Engineer: The target is a histidine kinase from Saccharophagus degradans, possibly a single domain of it.

Target sequence: MDVVAEVSKQELKQWLVENIGRMLIMSYDDIDCSAHLTELGMDSQETLSLLGQMEDWLGIRFPASMSEELGSINELVDSISNLYK

Starting minibinder: PRIADLSDEEVDALIDQAERIYDEIVARYAPRGKRAVIAVFRDLADLVRDPDGRRLFDELFPIVKEYYRRRGIHVSEKMLRRITIIFLAILLAQ

A model of the two together, with the target as the first chain:
């Protein structure tokens, strides 16, 4: 079975913080997980790149609607967790 | 090298160089799609995973911010970080 079956919400959150921090060149401590991604400084193309990297990491494809209703890191963690329950 | 030993003229020249490199990155990678440009800066950000790189970045960032402030140029925080990481890369390559 692949990594998706064993990925916890905390692992998802850590991955997002690290990768958003790399994309935005921000300290991980400065990343507010409750702020909307656009409030962190993400634009639409950076967001699509992040989602593609997550698909590759998790070995899954997200529904097309996911990119339309993104919010905060915390909300994205909840959404992704619901995909593989 | 110590950042405090750089003259104002040397700092300005290095920021000008960082801006030219930024333009070169965009010119080279934007035809592949904006994800390619994003990936370049994501890879460059690995320079601050090293504690020495992080310390240098933190010293350079206010210098870059002041450079634009003195010239009355409004630059987003994200752009300041991108110019700063290129500046760091220039110094580390010497």
């Amino acid at each position: 079975m692949d990594v998706v079956a064993e990925v916890s919400k905390q692992e998802l959150k850590q991955w997002l913080v690290e990768n958003i921090g790399r994309m935005l060149i921000m300290s991980y401590d400065d990343i507010d997980c409750s702020a909307h991604l656009t409030e962190l400084g993400m634009d639409s193309q950076e967001t699509l790149s992040l989602l593609g990297q997550m698909e590759d990491w998790l070995g899954i494809r997200f529904p097309a609607s996911m990119s339309e209703e993104l919010g905060s890191i915390n909300e994205l963690v909840d959404s992704i967790s619901n995909l593989y329950k | 090298p110590r950042i405090a030993d750089l003259s104002d003229e040397e700092v300005d020249a290095l920021i000008d160089q960082a801006e030219r490199i930024y333009d070169e990155i965009v010119a080279r990678y934007a035809p592949r799609g904006k994800r390619a440009v994003i990936a370049v800066f994501r890879d460059l950000a690995d320079l601050v995973r090293d504690p020495d790189g992080r310390r240098l970045f933190d010293e350079l960032f206010p210098i870059v911010k002041e450079y634009y402030r003195r010239r009355g140029i409004h630059v987003s925080e994200k752009m300041l970080r991108r110019i700063t990481i290129i500046f760091l890369a220039i110094l580390l390559a010497q």

All structures and binding outcomes here are computed predictions, not measurements.

With the starting design as the reference, what do Arg35Phe and Ala45Val in binder helix 2 do?

Analyst: The candidate is predicted to bind more weakly. In the reference, binder Arg35 grazes target Ser49, and binder Ala45 rests against target Arg22. The candidate has no reliable placement, so the cause is unclear.

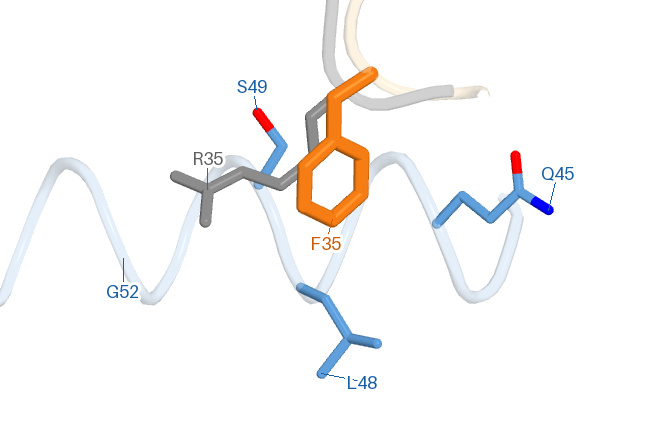
Arg35Phe near target Gln45 and Ser49, with the old side chain gray, the new one orange and target residues blue. Throughout, dashed lines are the polar contacts of just the one model drawn; only those that persist from model to model count as bonds in the text.

Engineer: What about Lys34Asp in helix 2 with Arg54Leu in helix 3?

Analyst: Predicted binding is essentially unchanged, so the reference stays. Binder position 34 still meets target Gln45, adding a hydrogen bond, and position 54 still meets target Ser27. New packing on target Ile25 and Tyr28 may be offset by packing lost on Met23.

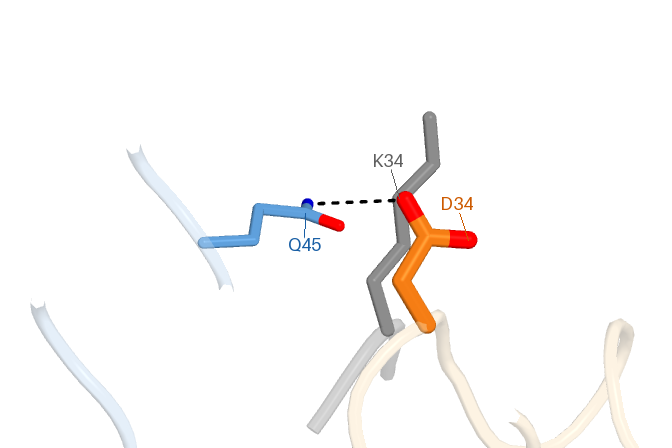
Lys34Asp beside target Gln45.

Engineer: And Asp46Asn in helix 2 with Lys78Arg in helix 4?

Analyst: This pair is predicted to bind far more weakly. Binder Asp46 normally forms a salt bridge with target Arg22, which neutral asparagine cannot do. Binder Lys78 bridges target Asp43 and Glu46 and hydrogen-bonds to the target's Gly41 backbone. Either mutation could be responsible.

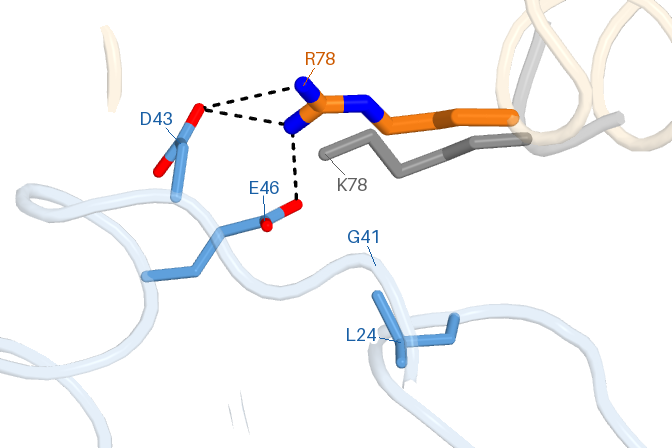
Lys78Arg near target Gly41, Asp43 and Glu46.

Engineer: How do Arg35Lys and Phe41Leu in helix 2 fare?

Analyst: The model has this candidate binding more weakly. Lysine brushes target Ser49 as arginine does, but leucine loses phenylalanine's light touch on target Arg22 and Ile25. Binder Ile38 also comes off target Gln45, so the ring may help support its neighbors.

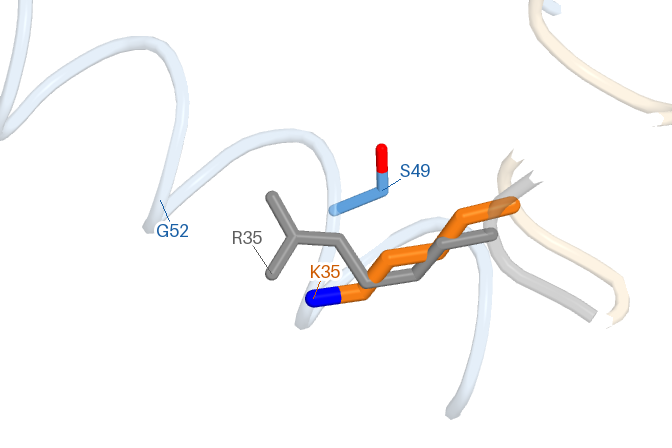
Arg35Lys near target Ser49 and Gly52.

Engineer: What happens with Lys78Arg and Arg81His in helix 4?

Analyst: The candidate is expected to bind much more weakly, with no dependable pose. In the reference, binder Arg81 hydrogen-bonds to the backbone of target Leu24 and Ile25 and lies against Ile25 and Met26. Histidine may lack the reach, though position 78 changes too.

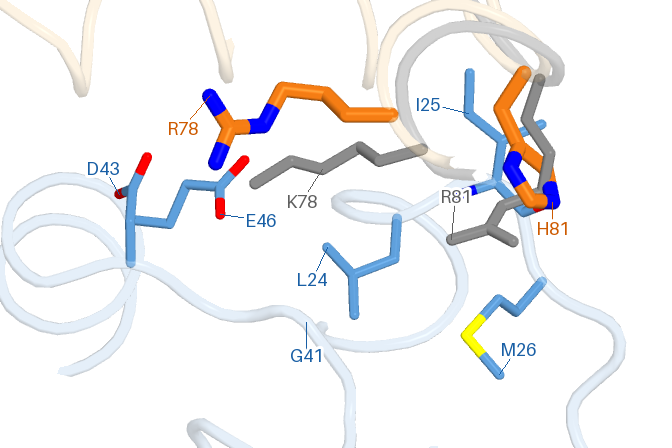
Lys78Arg and Arg81His overlaid on the reference pose, near target Leu24, Ile25, Asp43 and Glu46.

Engineer: What about Ile38Tyr in helix 2 with Arg54Met?

Analyst: That is predicted to bind far more weakly. Binder Ile38 fits against target Gln45 and Glu46, where a bulky ring might crowd the interface. Position 54 accepts leucine in an earlier pair, which points toward tyrosine without isolating it.

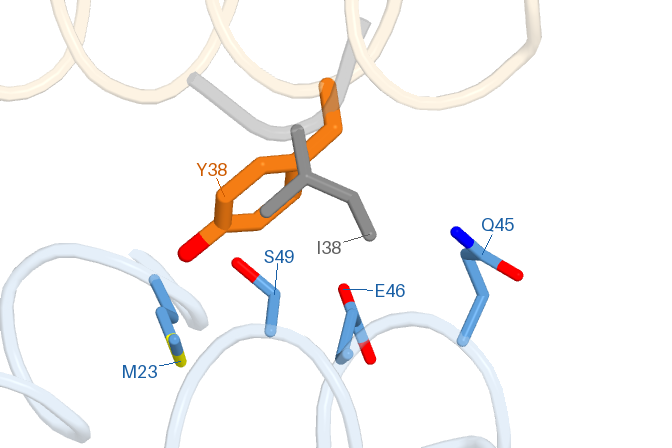
Ile38Tyr near target Met23, Gln45 and Glu46.

Engineer: And Asp43Pro in binder helix 2 with Lys78Met?

Analyst: By the prediction, it binds much more weakly. Methionine resembles lysine in shape but has no charge for target Asp43 and Glu46. The binder's own Asp43 only skims target Arg22, yet proline could distort its helix.

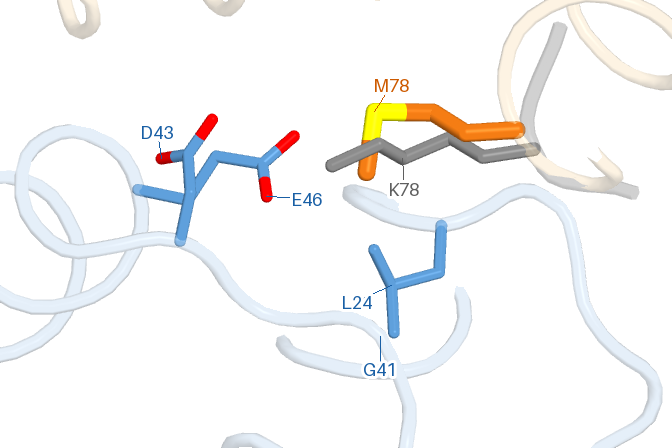
Lys78Met overlaid on the reference pose, near target Gly41, Asp43 and Glu46.

Engineer: How does Phe57Trp in helix 3 do with Arg81Ile?

Analyst: The pair is computed to bind far more weakly. Both original residues lean on target Ile25. Tryptophan may be too large there, and isoleucine's side chain cannot hydrogen-bond to the target backbone.

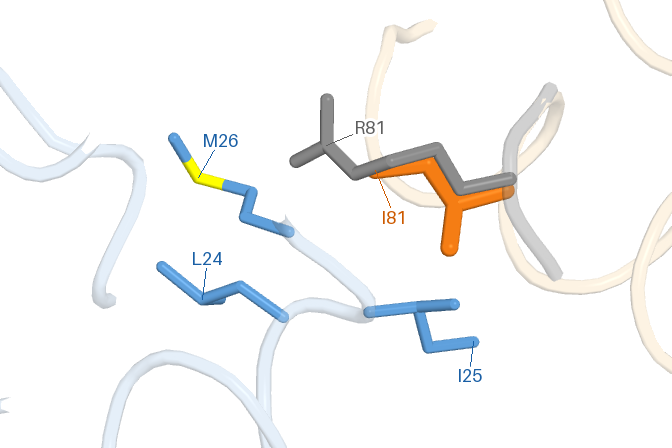
Arg81Ile overlaid on the reference pose, near target Leu24, Ile25 and Met26.

Engineer: What about Phe41Leu together with helix 4's Arg82Leu?

Analyst: This candidate is predicted to bind much more weakly. Leucine cannot keep binder Arg82's salt bridge to target Glu46. The drop exceeds that of the other Phe41Leu candidate, suggesting the bridge matters.

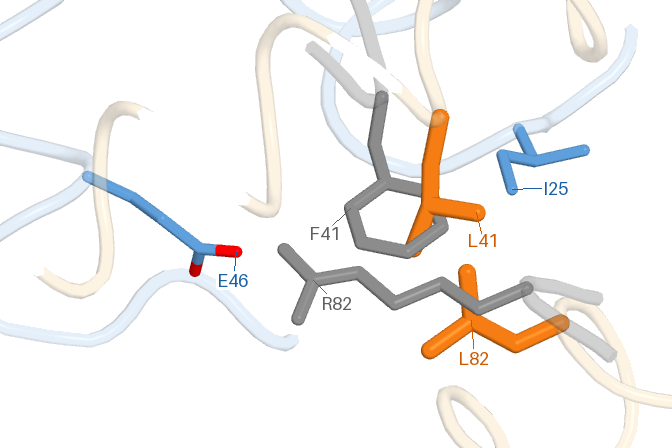
Arg82Leu and Phe41Leu near target Ile25 and Glu46.

Engineer: And Lys34Glu with Arg82Met?

Analyst: It is expected to bind more weakly, and its placement is uncertain. Binder Lys34 originally touches target Gln45. Methionine gives up the charge pairing with target Glu46, while the added glutamate may suit this acidic region poorly.

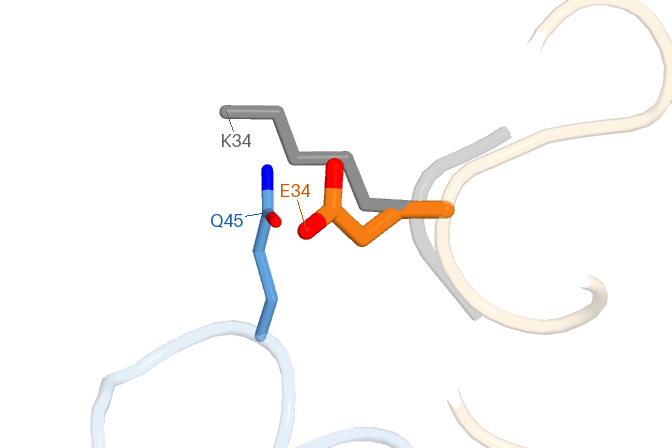
Lys34Glu beside target Gln45.

Engineer: What do Ala45Glu and Arg82Val do?

Analyst: Together they are predicted to make the design bind far more weakly. Valine cannot bridge to target Glu46. Glutamate could in principle attract target Arg22, but may not fit where the small alanine sits against it.

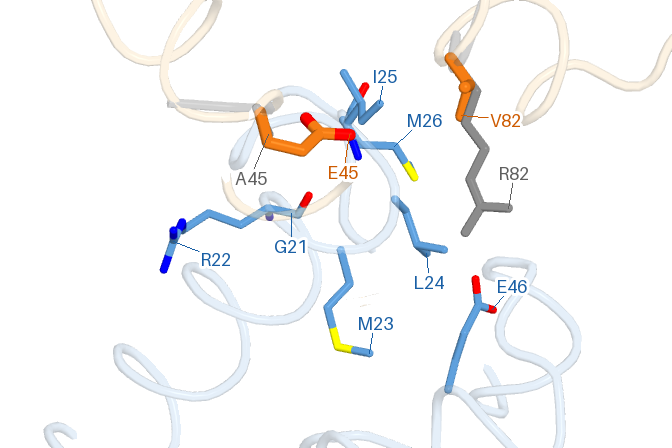
Ala45Glu and Arg82Val overlaid on the reference pose, near target Arg22, Ile25 and Glu46.

Engineer: How about Lys34Arg with Lys78Arg?

Analyst: The modelled candidate binds far more weakly, although both charges are preserved. Every candidate with Lys78Arg suffers, always alongside another mutation. The site formed by target Gly41, Asp43 and Glu46 may favor lysine's compact ammonium tip over arginine's broad, flat one.

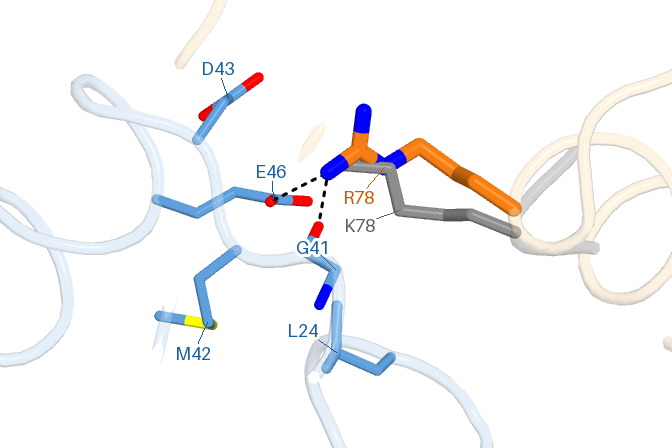
Lys78Arg near target Gly41, Met42, Asp43 and Glu46.

Engineer: And Ala45Ser with Arg81Ile?

Analyst: That is predicted to bind much more weakly. Serine is a small change beside target Arg22, so suspicion falls again on losing binder Arg81's hydrogen bonds to the target backbone. No trustworthy pose confirms this.

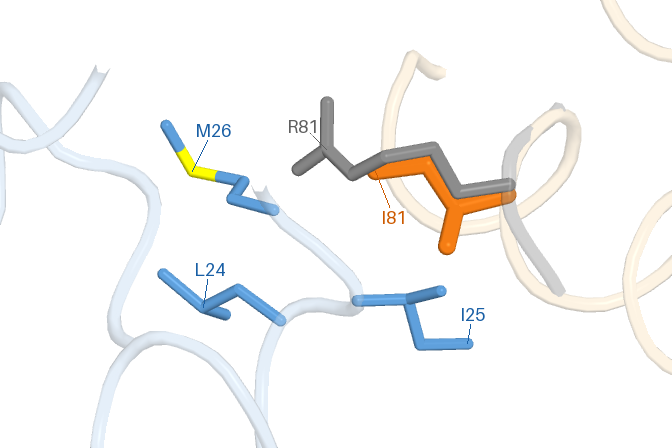
Arg81Ile overlaid on the reference pose, beside target Leu24, Ile25 and Met26.

Engineer: What about Arg42Trp in helix 2 with Arg82Asn?

Analyst: The prediction is that it binds far more weakly. Binder Arg42 lies against target Arg22 and Met23 and hydrogen-bonds to target Gln53. Rigid tryptophan may fit poorly there, and asparagine forfeits the salt bridge to target Glu46.

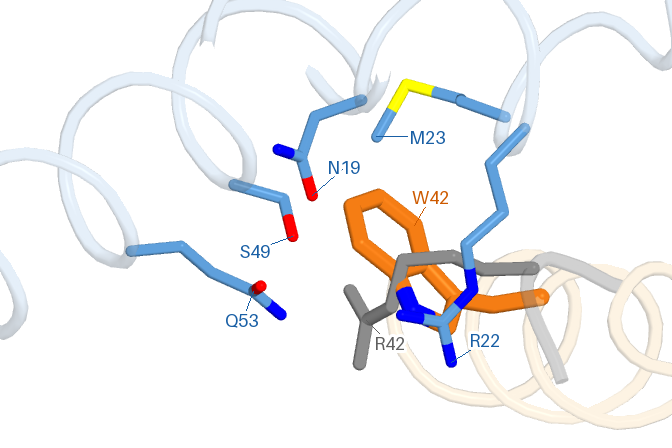
Arg42Trp near target Arg22, Met23 and Gln53.

Engineer: How do Lys34Ser and Ala39Glu in helix 2 fare?

Analyst: This candidate is predicted to bind more tightly and becomes the reference, carrying both mutations forward. Serine keeps the contact with target Gln45, while position 39 has no stable target contact before or after. Binder Ala45 gains packing on target Ile25, but that also appears in the Lys34Asp candidate, so the contacts do not explain the gain.

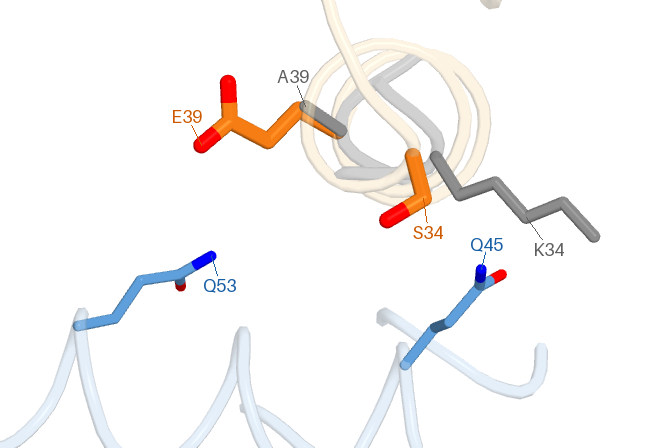
Lys34Ser and Ala39Glu with target Gln45 and Gln53.

Engineer: What do Arg42Trp and Arg82Asn do on this reference?

Analyst: Again the candidate is expected to bind far more weakly. Here binder Arg42 hydrogen-bonds to target Asn19 and Gln53, and binder Arg82 still pairs with target Glu46. Added bulk and lost charge both remain plausible causes.

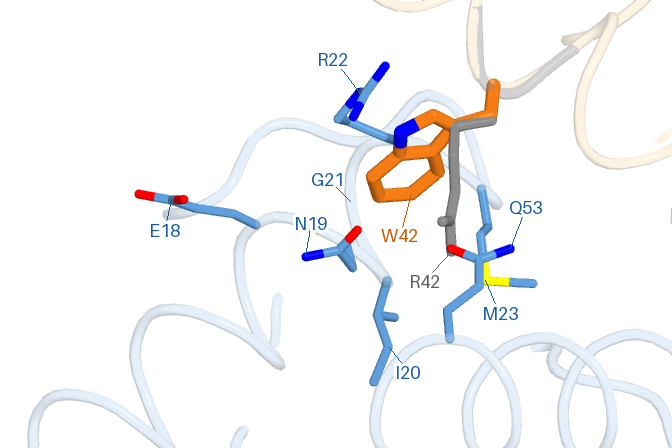
Arg42Trp overlaid on the reference pose, near target Asn19, Arg22, Met23 and Gln53.

Engineer: And Arg54Tyr with Lys78Val?

Analyst: That pair is computed to bind much more weakly. Binder Arg54 only grazes target Met26 and Ser27, so the likelier cause is valine, which is too short and nonpolar to replace lysine at target Gly41, Asp43 and Glu46.

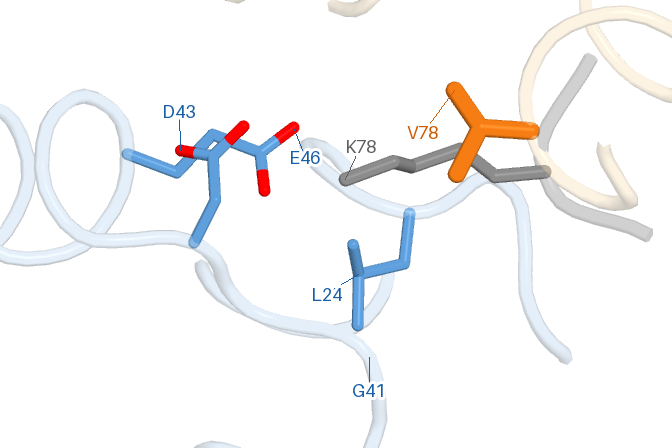
Lys78Val overlaid on the reference pose, near target Gly41, Asp43 and Glu46.

Engineer: What about Arg42Met with the loop mutation Val75Ala?

Analyst: The candidate is predicted to bind far more tightly and becomes the reference. Binder Arg42 holds a positive charge close to target Arg22. Methionine gives up the side-chain hydrogen bonds but nestles against target Asn19, Arg22, Met23 and Gln53, and its backbone hydrogen-bonds to Arg22. Elsewhere, binder Ile38, Arg54 and Arg82 gain packing on target Met23, Ser27 and Ile25, respectively.

A flexible, neutral chain plausibly relieves repulsion without tryptophan's bulk. Binder position 75 makes no lasting target contact either way, though an indirect contribution is possible.

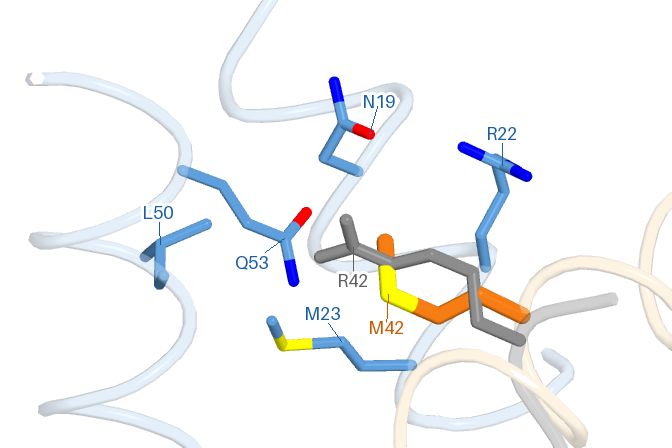
Arg42Met near target Asn19, Arg22, Met23 and Gln53.

Engineer: Which design is best overall?

Analyst: The one carrying Lys34Ser, Ala39Glu, Arg42Met and Val75Ala. It is predicted to bind far more tightly than the start, with a confidently modelled interface.

Final sequence: PRIADLSDEEVDALIDQAERIYDEIVARYAPRGSRAVIEVFMDLADLVRDPDGRRLFDELFPIVKEYYRRRGIHASEKMLRRITIIFLAILLAQ

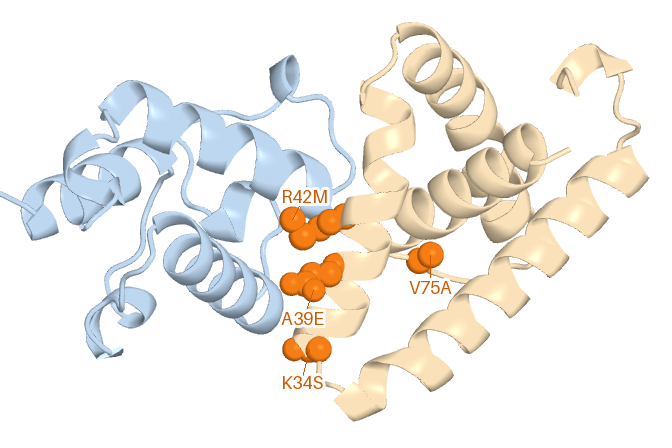
The final complex, with the target pale blue, the binder pale orange and side chains that differ from the start as orange spheres.

Engineer: What does this target want from a binder?

Analyst: The mutations come in pairs, so individual roles are inferred. On binder helix 4, the predictions favor Lys78 for target Gly41, Asp43 and Glu46, Arg81 for the target backbone at Leu24, and Arg82 for target Glu46.

They also favor nonpolar packing, with binder Ile38 and Met42 on target Met23, and binder Ala45, Phe57 and Ile85 around target Ile25. Target Arg22 appears to suit neutral or acidic neighbors, forming salt bridges with binder Asp43 and Asp46. Binder positions 34 and 54 seem more tolerant.

The predictions argue against replacing those three basic residues of helix 4, even swapping lysine for arginine. They also disfavor large aromatics at binder positions 38 and 42, proline in helix 2, and positive charge beside target Arg22.